The target is an anti-sigma factor antagonist from unclassified Candidatus Gracilibacteria, possibly a single domain of it.

Target sequence: MLTHLEIKTAATNTGIKIFTFDGELDETNVDNTFPSIIENIGDFNGAKTLFNLEKLKYLNSKSIGYIADIAQRTEDGNGKFALCNLTPEVNDTLDLVGITSILPVFNSQETALIELSK

Starting nanobody, numbered sequentially along the chain: QVQLQESGGGLVQAGGSLRLSCAASGSIDDIVLVDWDRQAPGKQRELVATIIGGVYTRYADSVKGRFTISRDNAKNTVYLQMNSLKPEDTAVYYCNARRLVSRGNVESYWGQGTQVTVSS

Predicted complex (target, then binder):
């Protein structure tokens, strides 16, 4: 039985791709989810990507690894990657692990999109 | 429980290289983040390098371009390759690993440290 997760995709008129997570990321869905996102991004050269986590209730270790992979591929391509709208539990987890001090995290999608447009 | 043991420290002349190892007593597959820190006598502990997952790395400005962090899951080991060493790199080097054990439960593990001494 797969844990519930929906990913909504959007793009701004300036080419920023937005992935909005709704549900939980665990071992039942992580290996289907992130390869599909990587394929959607396609060319990482100059890619600008935002993960909006406003309805993400949980993520596992493997999800964090995939996020790190996407962040590294984006950096290698001289693009920009950010997270926004961390829920309290996800924020606590990423804080304790140390991710929020390393990756860009914003309190709102609006603020994140401004920074990614620069 | 994961136990970490650093090794590979020692005395080296300026300009030399050392490779530090942080070996884990068990699988590191679910270790999310590993840091290398250092502490010189009379100074505060300082973050040197970070690896997230197996791929995303960050470095302190003072070591960027000279040090490389890497991770080998098959050997349950994280490495710090230190090139072009300077006397100011002299310190005890510590590894720290963070594991998401279960929902809402992050554990942190430290090694006991390994001494690096760089002579002029």
């Amino acid at each position: 039985m797969l844990t519930h997760l929906e990913i909504k995709t959007a793009a701004t008129n300036t080419g920023i791709k937005i992935f909005t997570f709704d549900g939980e990321l665990d071992e039942t869905n992580v290996d289907n989810t992130f390869p599909s996102i990587i394929e959607n991004i396609g060319d990482f050269n100059g890619a600008k990507t935002l993960f909006n986590l406003e309805k993400l209730k949980y993520l596992n270790s493997k999800s964090i690894g995939y996020i790190a992979d996407i962040a590294q591929r984006t950096e290698d391509g001289n693009g920009k990657f950010a997270l926004c709208n961390l829920t309290p539990e996800v924020n606590d987890t990423l804080d304790l692990v140390g991710i929020t001090s390393i990756l860009p995290v914003f309190n709102s999608q609006e603020t994140a999109l401004i920074e990614l447009s620069k | 429980q994961v136990q970490l043991q650093e090794s590979g420290g020692g005395l080296v002349q300026a300009g030399g290289s050392l490779r530090l190892s942080c070996a884990a007593s068990g699988s590191i597959d679910d270790i999310v983040l590993v840091d290398w820190d250092r502490q010189a006598p009379g100074k505060q502990r300082e973050l040197v390098a970070t690896i997230i997952g197996g791929v995303y790395t960050r470095y302190a400005d003072s070591v960027k371009g000279r040090f490389t962090i890497s991770r080998d899951n098959a050997k349950n080991t994280v490495y710090l390759q230190m090139n072009s060493l300077k006397p100011e790199d002299t310190a005890v080097y510590y590894c720290n690993a963070r594991r998401l054990v279960s929902r809402g439960n992050v554990e942190s593990y430290w090694g006991q440290g390994t001494q690096v001494t760089v002579s002029s």

All structures and binding changes here are computed predictions, not measurements.

## Trial 1: position 56

Changing the binder's tyrosine 56 to arginine, in CDR2, is predicted to diminish binding sharply. The tyrosine lies against the target's Ala68, Ala71, Gln72, Ile102 and Leu103. Arginine gains a salt bridge to Glu75 and a hydrogen bond to the Ala71 backbone, but gives up Ala68, Gln72 and Ile102. Polar bonds seem a poor exchange for covering this largely nonpolar patch.

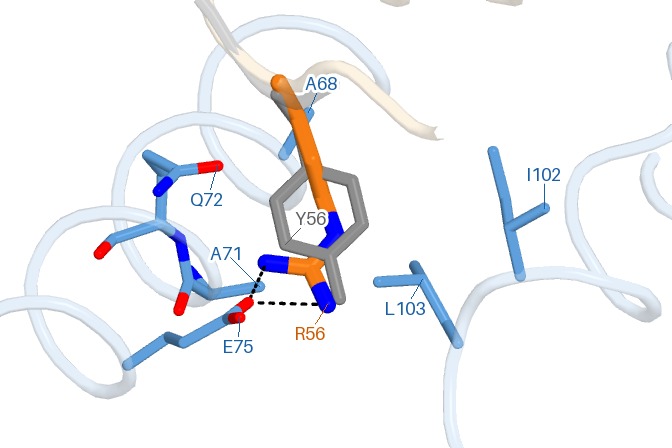
Tyrosine 56 to arginine near target Ala71 and Glu75, with the old side chain gray, the new one orange and target residues blue. These views use one predicted model apiece and draw its polar contacts as dashes; a bond that most other predictions lack is treated as absent in the text.

## Trial 2: position 100

Substituting leucine 100 to phenylalanine, in CDR3, ranks worse. The ring keeps leucine's contacts with target Asn60 and Thr93 and adds Ser61. Elsewhere, however, the binder loses contact with the target's Gly98 and Ile102 and its salt bridge to Glu75, so the extra bulk may unsettle the wider fit.

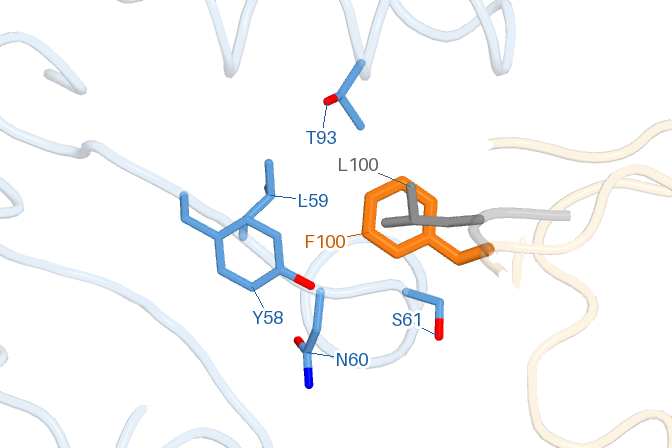
Leucine 100 to phenylalanine beside target Asn60, Ser61 and Thr93.

## Trial 3: position 28

Isoleucine 28 to valine, in CDR1, is expected to help and becomes the running best. Neither side chain makes lasting contact with the target, but the binder's Arg58 now reaches target Ile102, and its Leu100 reaches target Ser61. The benefit is presumably indirect, perhaps through how the loop settles.

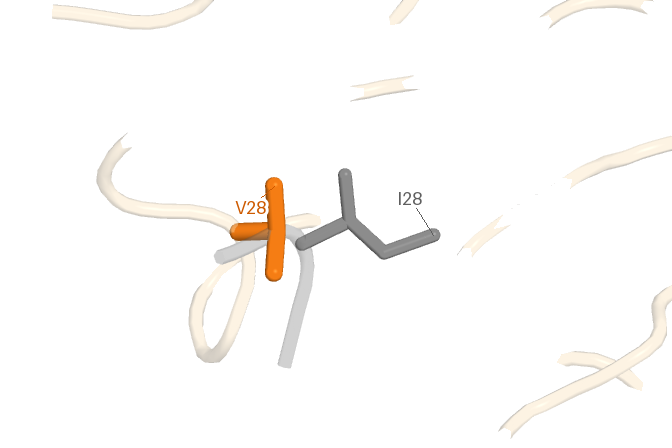
Isoleucine 28 to valine, with no target residue near enough to draw.

## Trial 4: positions 30 and 103

Together, aspartate 30 to glutamate and arginine 103 to serine are expected to hurt. In CDR1, Asp30 hydrogen-bonds to target Ser61, which the longer glutamate only grazes. In CDR3, serine still meets the target's Tyr58 and Glu89 but cannot reproduce arginine's salt bridges to Glu24 and Glu89. Either loss could be responsible.

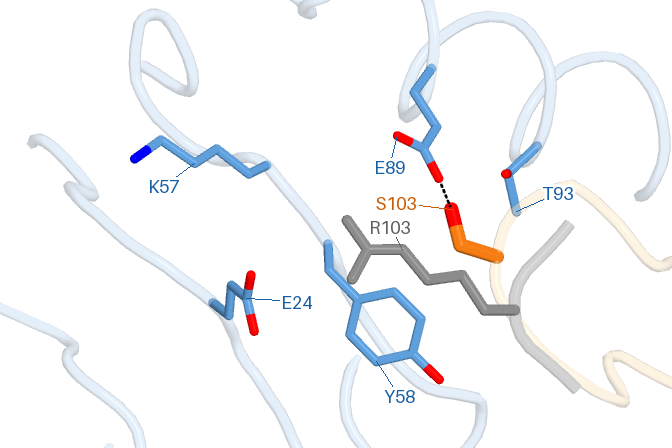
Arginine 103 to serine near target Glu24, Tyr58 and Glu89.

## Trial 5: position 56

With tyrosine 56 to phenylalanine, predicted binding is essentially unchanged, and the running best keeps tyrosine. Phenylalanine covers the same target residues, which suggests that the ring does the work and the hydroxyl is dispensable.

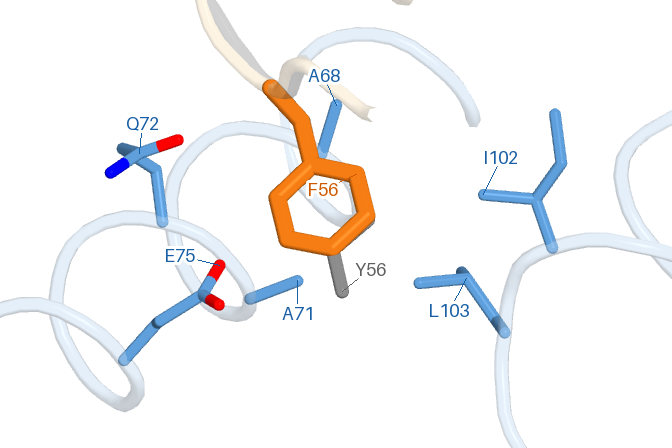
Tyrosine 56 to phenylalanine against target Ala68, Ala71, Gln72, Ile102 and Leu103.

## Trial 6: positions 33 and 100

Pairing leucine 33 to isoleucine with leucine 100 to phenylalanine ranks far worse. In CDR1, isoleucine retains the target's Val97 and Gly98 and adds Ile99, while phenylalanine touches the same residues as Leu100. The contacts do not explain the drop, although phenylalanine has already ranked worse on its own.

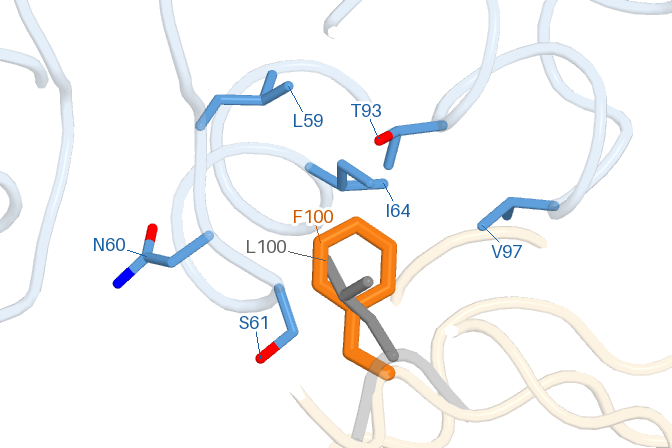
Leucine 100 to phenylalanine near target Asn60, Ser61 and Thr93.

## Trial 7: positions 58 and 103

Arginine 58 to lysine, with arginine 103 to glycine, ranks about level with the running best and is not carried forward. In CDR2, lysine stays on target Ile102 but loses the Glu75 salt bridge. Glycine forfeits the bridges to target Glu24 and Glu89 and only brushes target Tyr58. These ion pairs appear to contribute little, perhaps because water solvates the separated charges well.

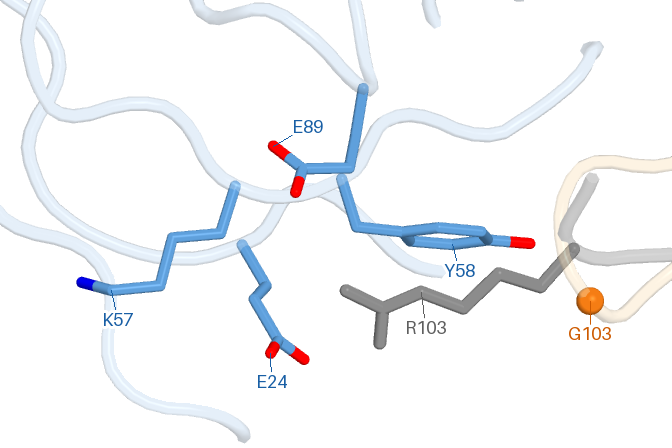
Arginine 103 to glycine near target Glu24, Lys57, Tyr58 and Glu89.

## Trial 8: positions 32 and 103

A large fall in binding is predicted for valine 32 to leucine combined with arginine 103 to asparagine. In CDR1, leucine meets the target's Ser61, Ile64 and Val97 just as valine does, while asparagine holds no stable contact. The binder's Leu33, Thr50 and Ile52 each lose some packing. Since glycine at 103 is tolerated in the previous pair, crowding at 32 is a plausible but untested cause.

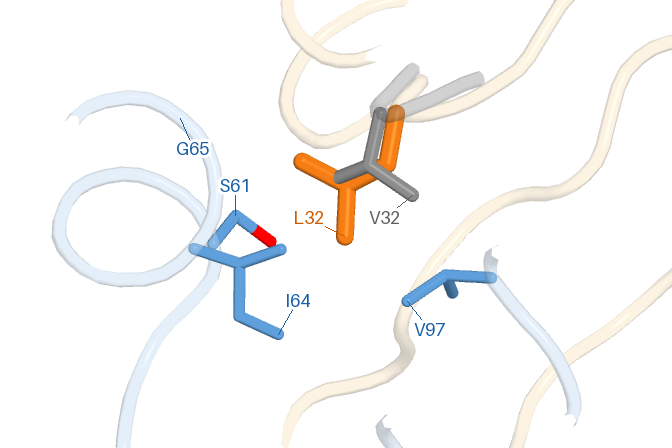
Valine 32 to leucine among target Ser61, Ile64 and Val97.

## Trial 9: positions 30 and 56

Aspartate 30 to glutamate, alongside tyrosine 56 to aspartate, is expected to hurt badly. Glu30 hydrogen-bonds to target Ser61 but comes close to target Glu27. Asp56 leaves the target's Ala71, Ile102 and Leu103 and sits beside its Asp69. Repulsion between like charges and lost nonpolar packing probably both count.

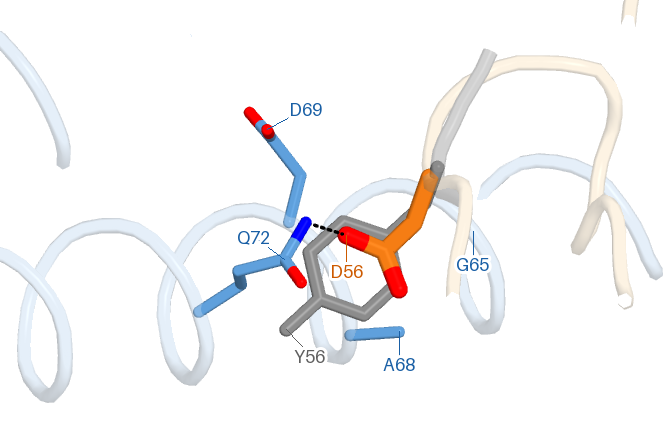
Tyrosine 56 to aspartate near target Ala68, Asp69 and Gln72, with the old binder laid onto the new pose.

## Trial 10: position 33

On its own, leucine 33 to aspartate is predicted to diminish binding. Leucine rests on the target's Val97 and Gly98, whereas aspartate scarcely reaches Val97. A short, charged side chain is costly to strip of water and likely gets little in return from this nonpolar surface.

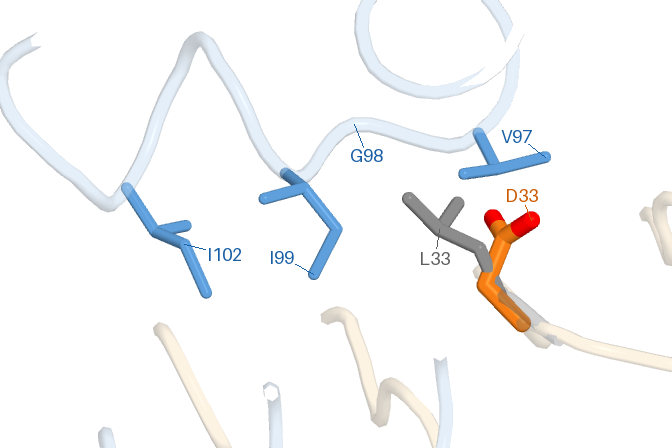
Leucine 33 to aspartate beside target Val97 and Gly98.

## Trial 11: positions 53 and 103

The variant carrying glycine 53 to leucine and arginine 103 to lysine ranks much worse. In CDR2, Gly53 skims the target helix at Gly65 and Ala68, and leucine puts a bulky side chain against Gly65. Lysine keeps the salt bridge to target Glu24 but loses Glu89. The binder also loses packing at 33 and 56, hinting that leucine wedges the surfaces apart, though its effect is not isolated.

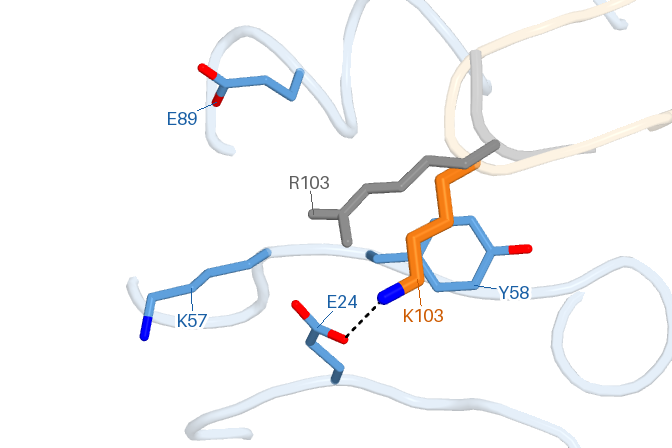
Arginine 103 to lysine near target Glu24, Tyr58 and Glu89.

## Trial 12: positions 56 and 58

Little change in binding is expected from tyrosine 56 to leucine plus arginine 58 to tyrosine, and the running best stands. Leucine keeps the ring's contacts apart from target Ile102, which the binder's new Tyr58 covers while giving up the Glu75 salt bridge. With this neighbor, at least, a sizeable aliphatic side chain seems adequate at 56.

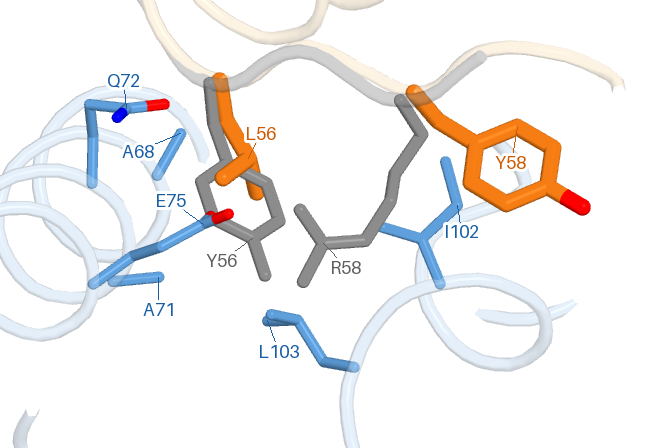
Tyrosine 56 to leucine and arginine 58 to tyrosine near target Ala71, Glu75, Ile102 and Leu103.

## Trial 13: positions 52 and 100

Combining isoleucine 52 to glutamate with leucine 100 to phenylalanine ranks far worse. The variant has no reliable predicted binding mode, so its contacts cannot be read. In the running best, Ile52 of CDR2 nestles among the target's Ala68, Ile99 and Ile102. Burying a charge there would likely be costly, on top of any penalty from phenylalanine.

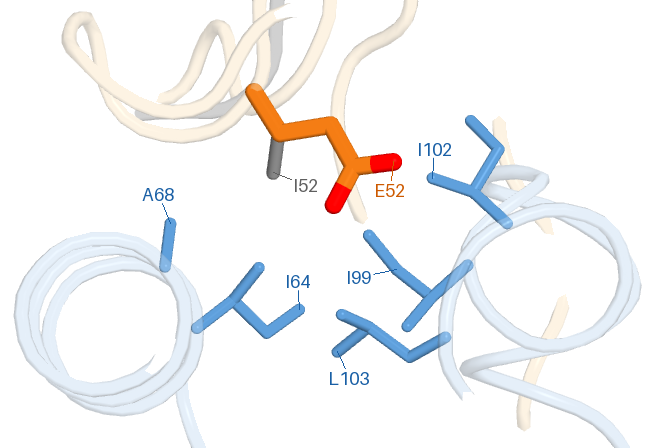
Isoleucine 52 to glutamate near target Ala68, Ile99 and Ile102, with the variant laid onto the earlier design's pose.

## Trial 14: positions 56 and 102

Tyrosine 56 to phenylalanine, joined by serine 102 to proline, is predicted to boost binding, and both enter the running best. Phe56 preserves the ring's contacts. In CDR3, proline lightly touches target Tyr58, where serine has no lasting partner. The binder's Arg103 leaves target Lys57 and Glu89, forms a salt bridge to Asp26 and hydrogen-bonds through its backbone to target Tyr58. Phenylalanine alone is neutral, so proline probably supplies the gain by restraining the loop.

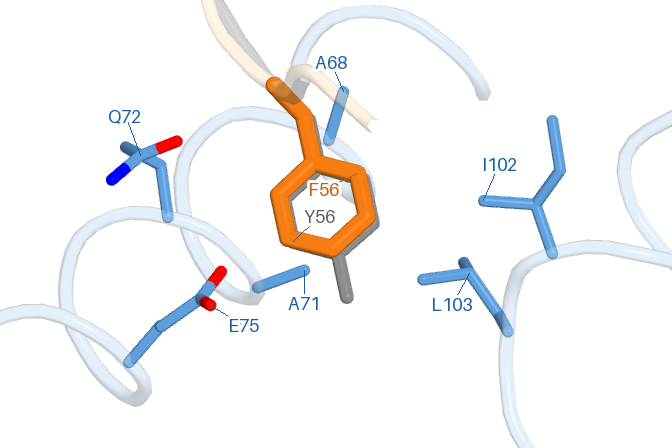
Tyrosine 56 to phenylalanine against target Ala68, Ala71, Gln72, Ile102 and Leu103.

## Trial 15: positions 56 and 58

Phenylalanine 56 to threonine and arginine 58 to leucine together rank worse. Threonine reaches only the target's Ala68 and Gln72, leaving Ala71, Ile102 and Leu103. Leu58 picks up target Ile102 in place of the Glu75 salt bridge. That bridge has seemed expendable before, making the small side chain at 56 the likelier cause.

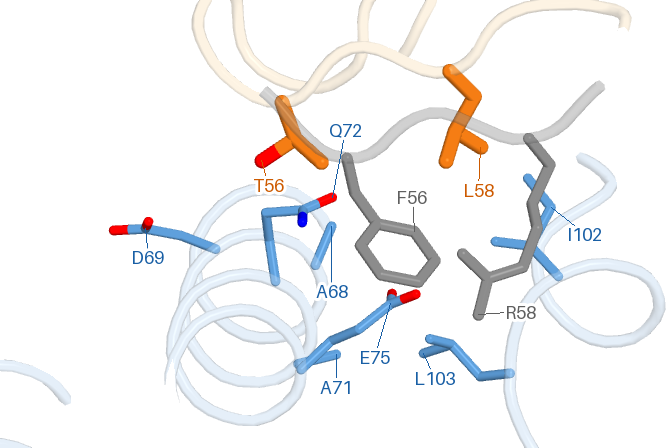
Phenylalanine 56 to threonine and arginine 58 to leucine near target Ala68, Gln72, Glu75 and Ile102.

## Trial 16: position 102

Proline 102 to threonine is expected to hurt. Threonine makes no persistent contact, and the binder's Arg103 returns to target Lys57 and Glu89, losing Asp26 and its backbone hydrogen bond to target Tyr58. This reversal supports the idea that proline holds CDR3 in a favorable shape.

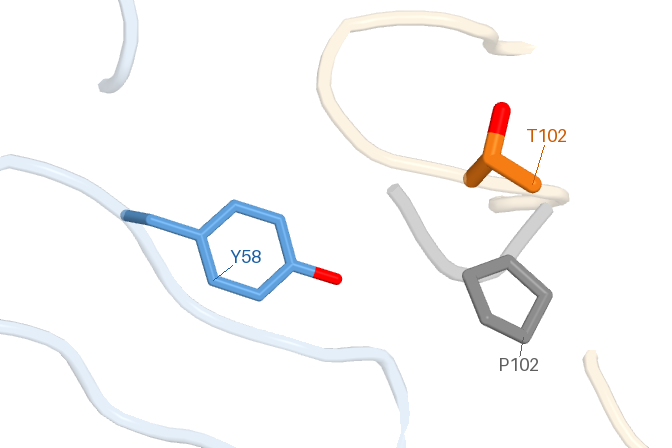
Proline 102 to threonine beside target Tyr58.

## Trial 17: positions 52 and 58

A boost in binding is predicted for isoleucine 52 to leucine with arginine 58 to tyrosine, which become part of the running best. Leucine keeps the target's Ala68, Ile99 and Ile102 and extends to Ile64. Tyrosine trades the Glu75 salt bridge for packing on Ile102, and the binder's Arg98 gains a hydrogen bond to the backbone of target Leu96. Fuller nonpolar coverage may explain the gain, but neither substitution can be credited alone.

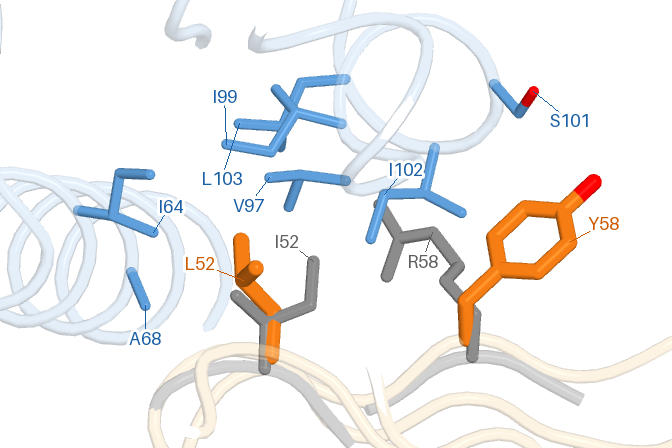
Isoleucine 52 to leucine and arginine 58 to tyrosine near target Ile64, Ala68, Ile99 and Ile102.

## Trial 18: position 56

Reverting phenylalanine 56 to tyrosine leaves the ranking about the same, so phenylalanine stays. The hydroxyl adds a hydrogen bond to target Glu75 while the ring's packing is unchanged. The new bond may merely replace one to water.

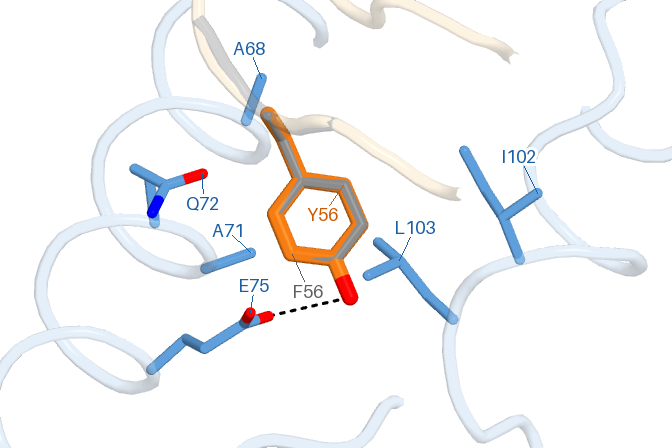
Phenylalanine 56 to tyrosine near target Ala71, Gln72 and Glu75.

## The final design and what the target wants

The overall best comes from trial 17 and ranks far better than the start, with a confidently predicted interface. It carries Val28, Leu52, Phe56, Tyr58 and Pro102.

Final sequence: QVQLQESGGGLVQAGGSLRLSCAASGSVDDIVLVDWDRQAPGKQRELVATILGGVFTYYADSVKGRFTISRDNAKNTVYLQMNSLKPEDTAVYYCNARRLVPRGNVESYWGQGTQVTVSS

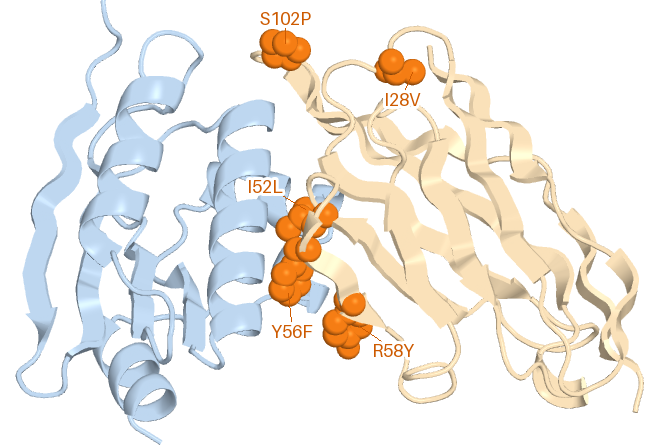
The final complex, with the target pale blue, the binder pale orange and side chains that differ from the start as orange spheres.

The predictions favor close nonpolar coverage of the target's helical surface. In the binder's CDR2, that means leucine at 52 against target Ile64, Ala68, Ile99 and Ile102, paired with tyrosine at 58 on Ile102. Position 56 suits a large hydrophobic side chain spanning target Ala68 to Leu103, with phenylalanine and tyrosine interchangeable.

Around target Val97, the favored designs retain the binder's Val32, Leu33 and Val106, with Leu100 nearby on target Asn60, Ser61 and Thr93. The binder's Asp30 and Arg98 provide hydrogen bonds to target Ser61 and to the Leu96 and Val97 backbone, respectively. Valine at binder position 28 and proline at 102 appear to help by shaping loops.

The predictions disfavor charge at binder positions 33 and 56, and probably at 52. Extra bulk is unfavorable at 100 and, on the evidence of paired substitutions only, suspect at 32 and 53. Salt bridges from 58 and 103 appear optional, and not worth gaining at the expense of nonpolar packing.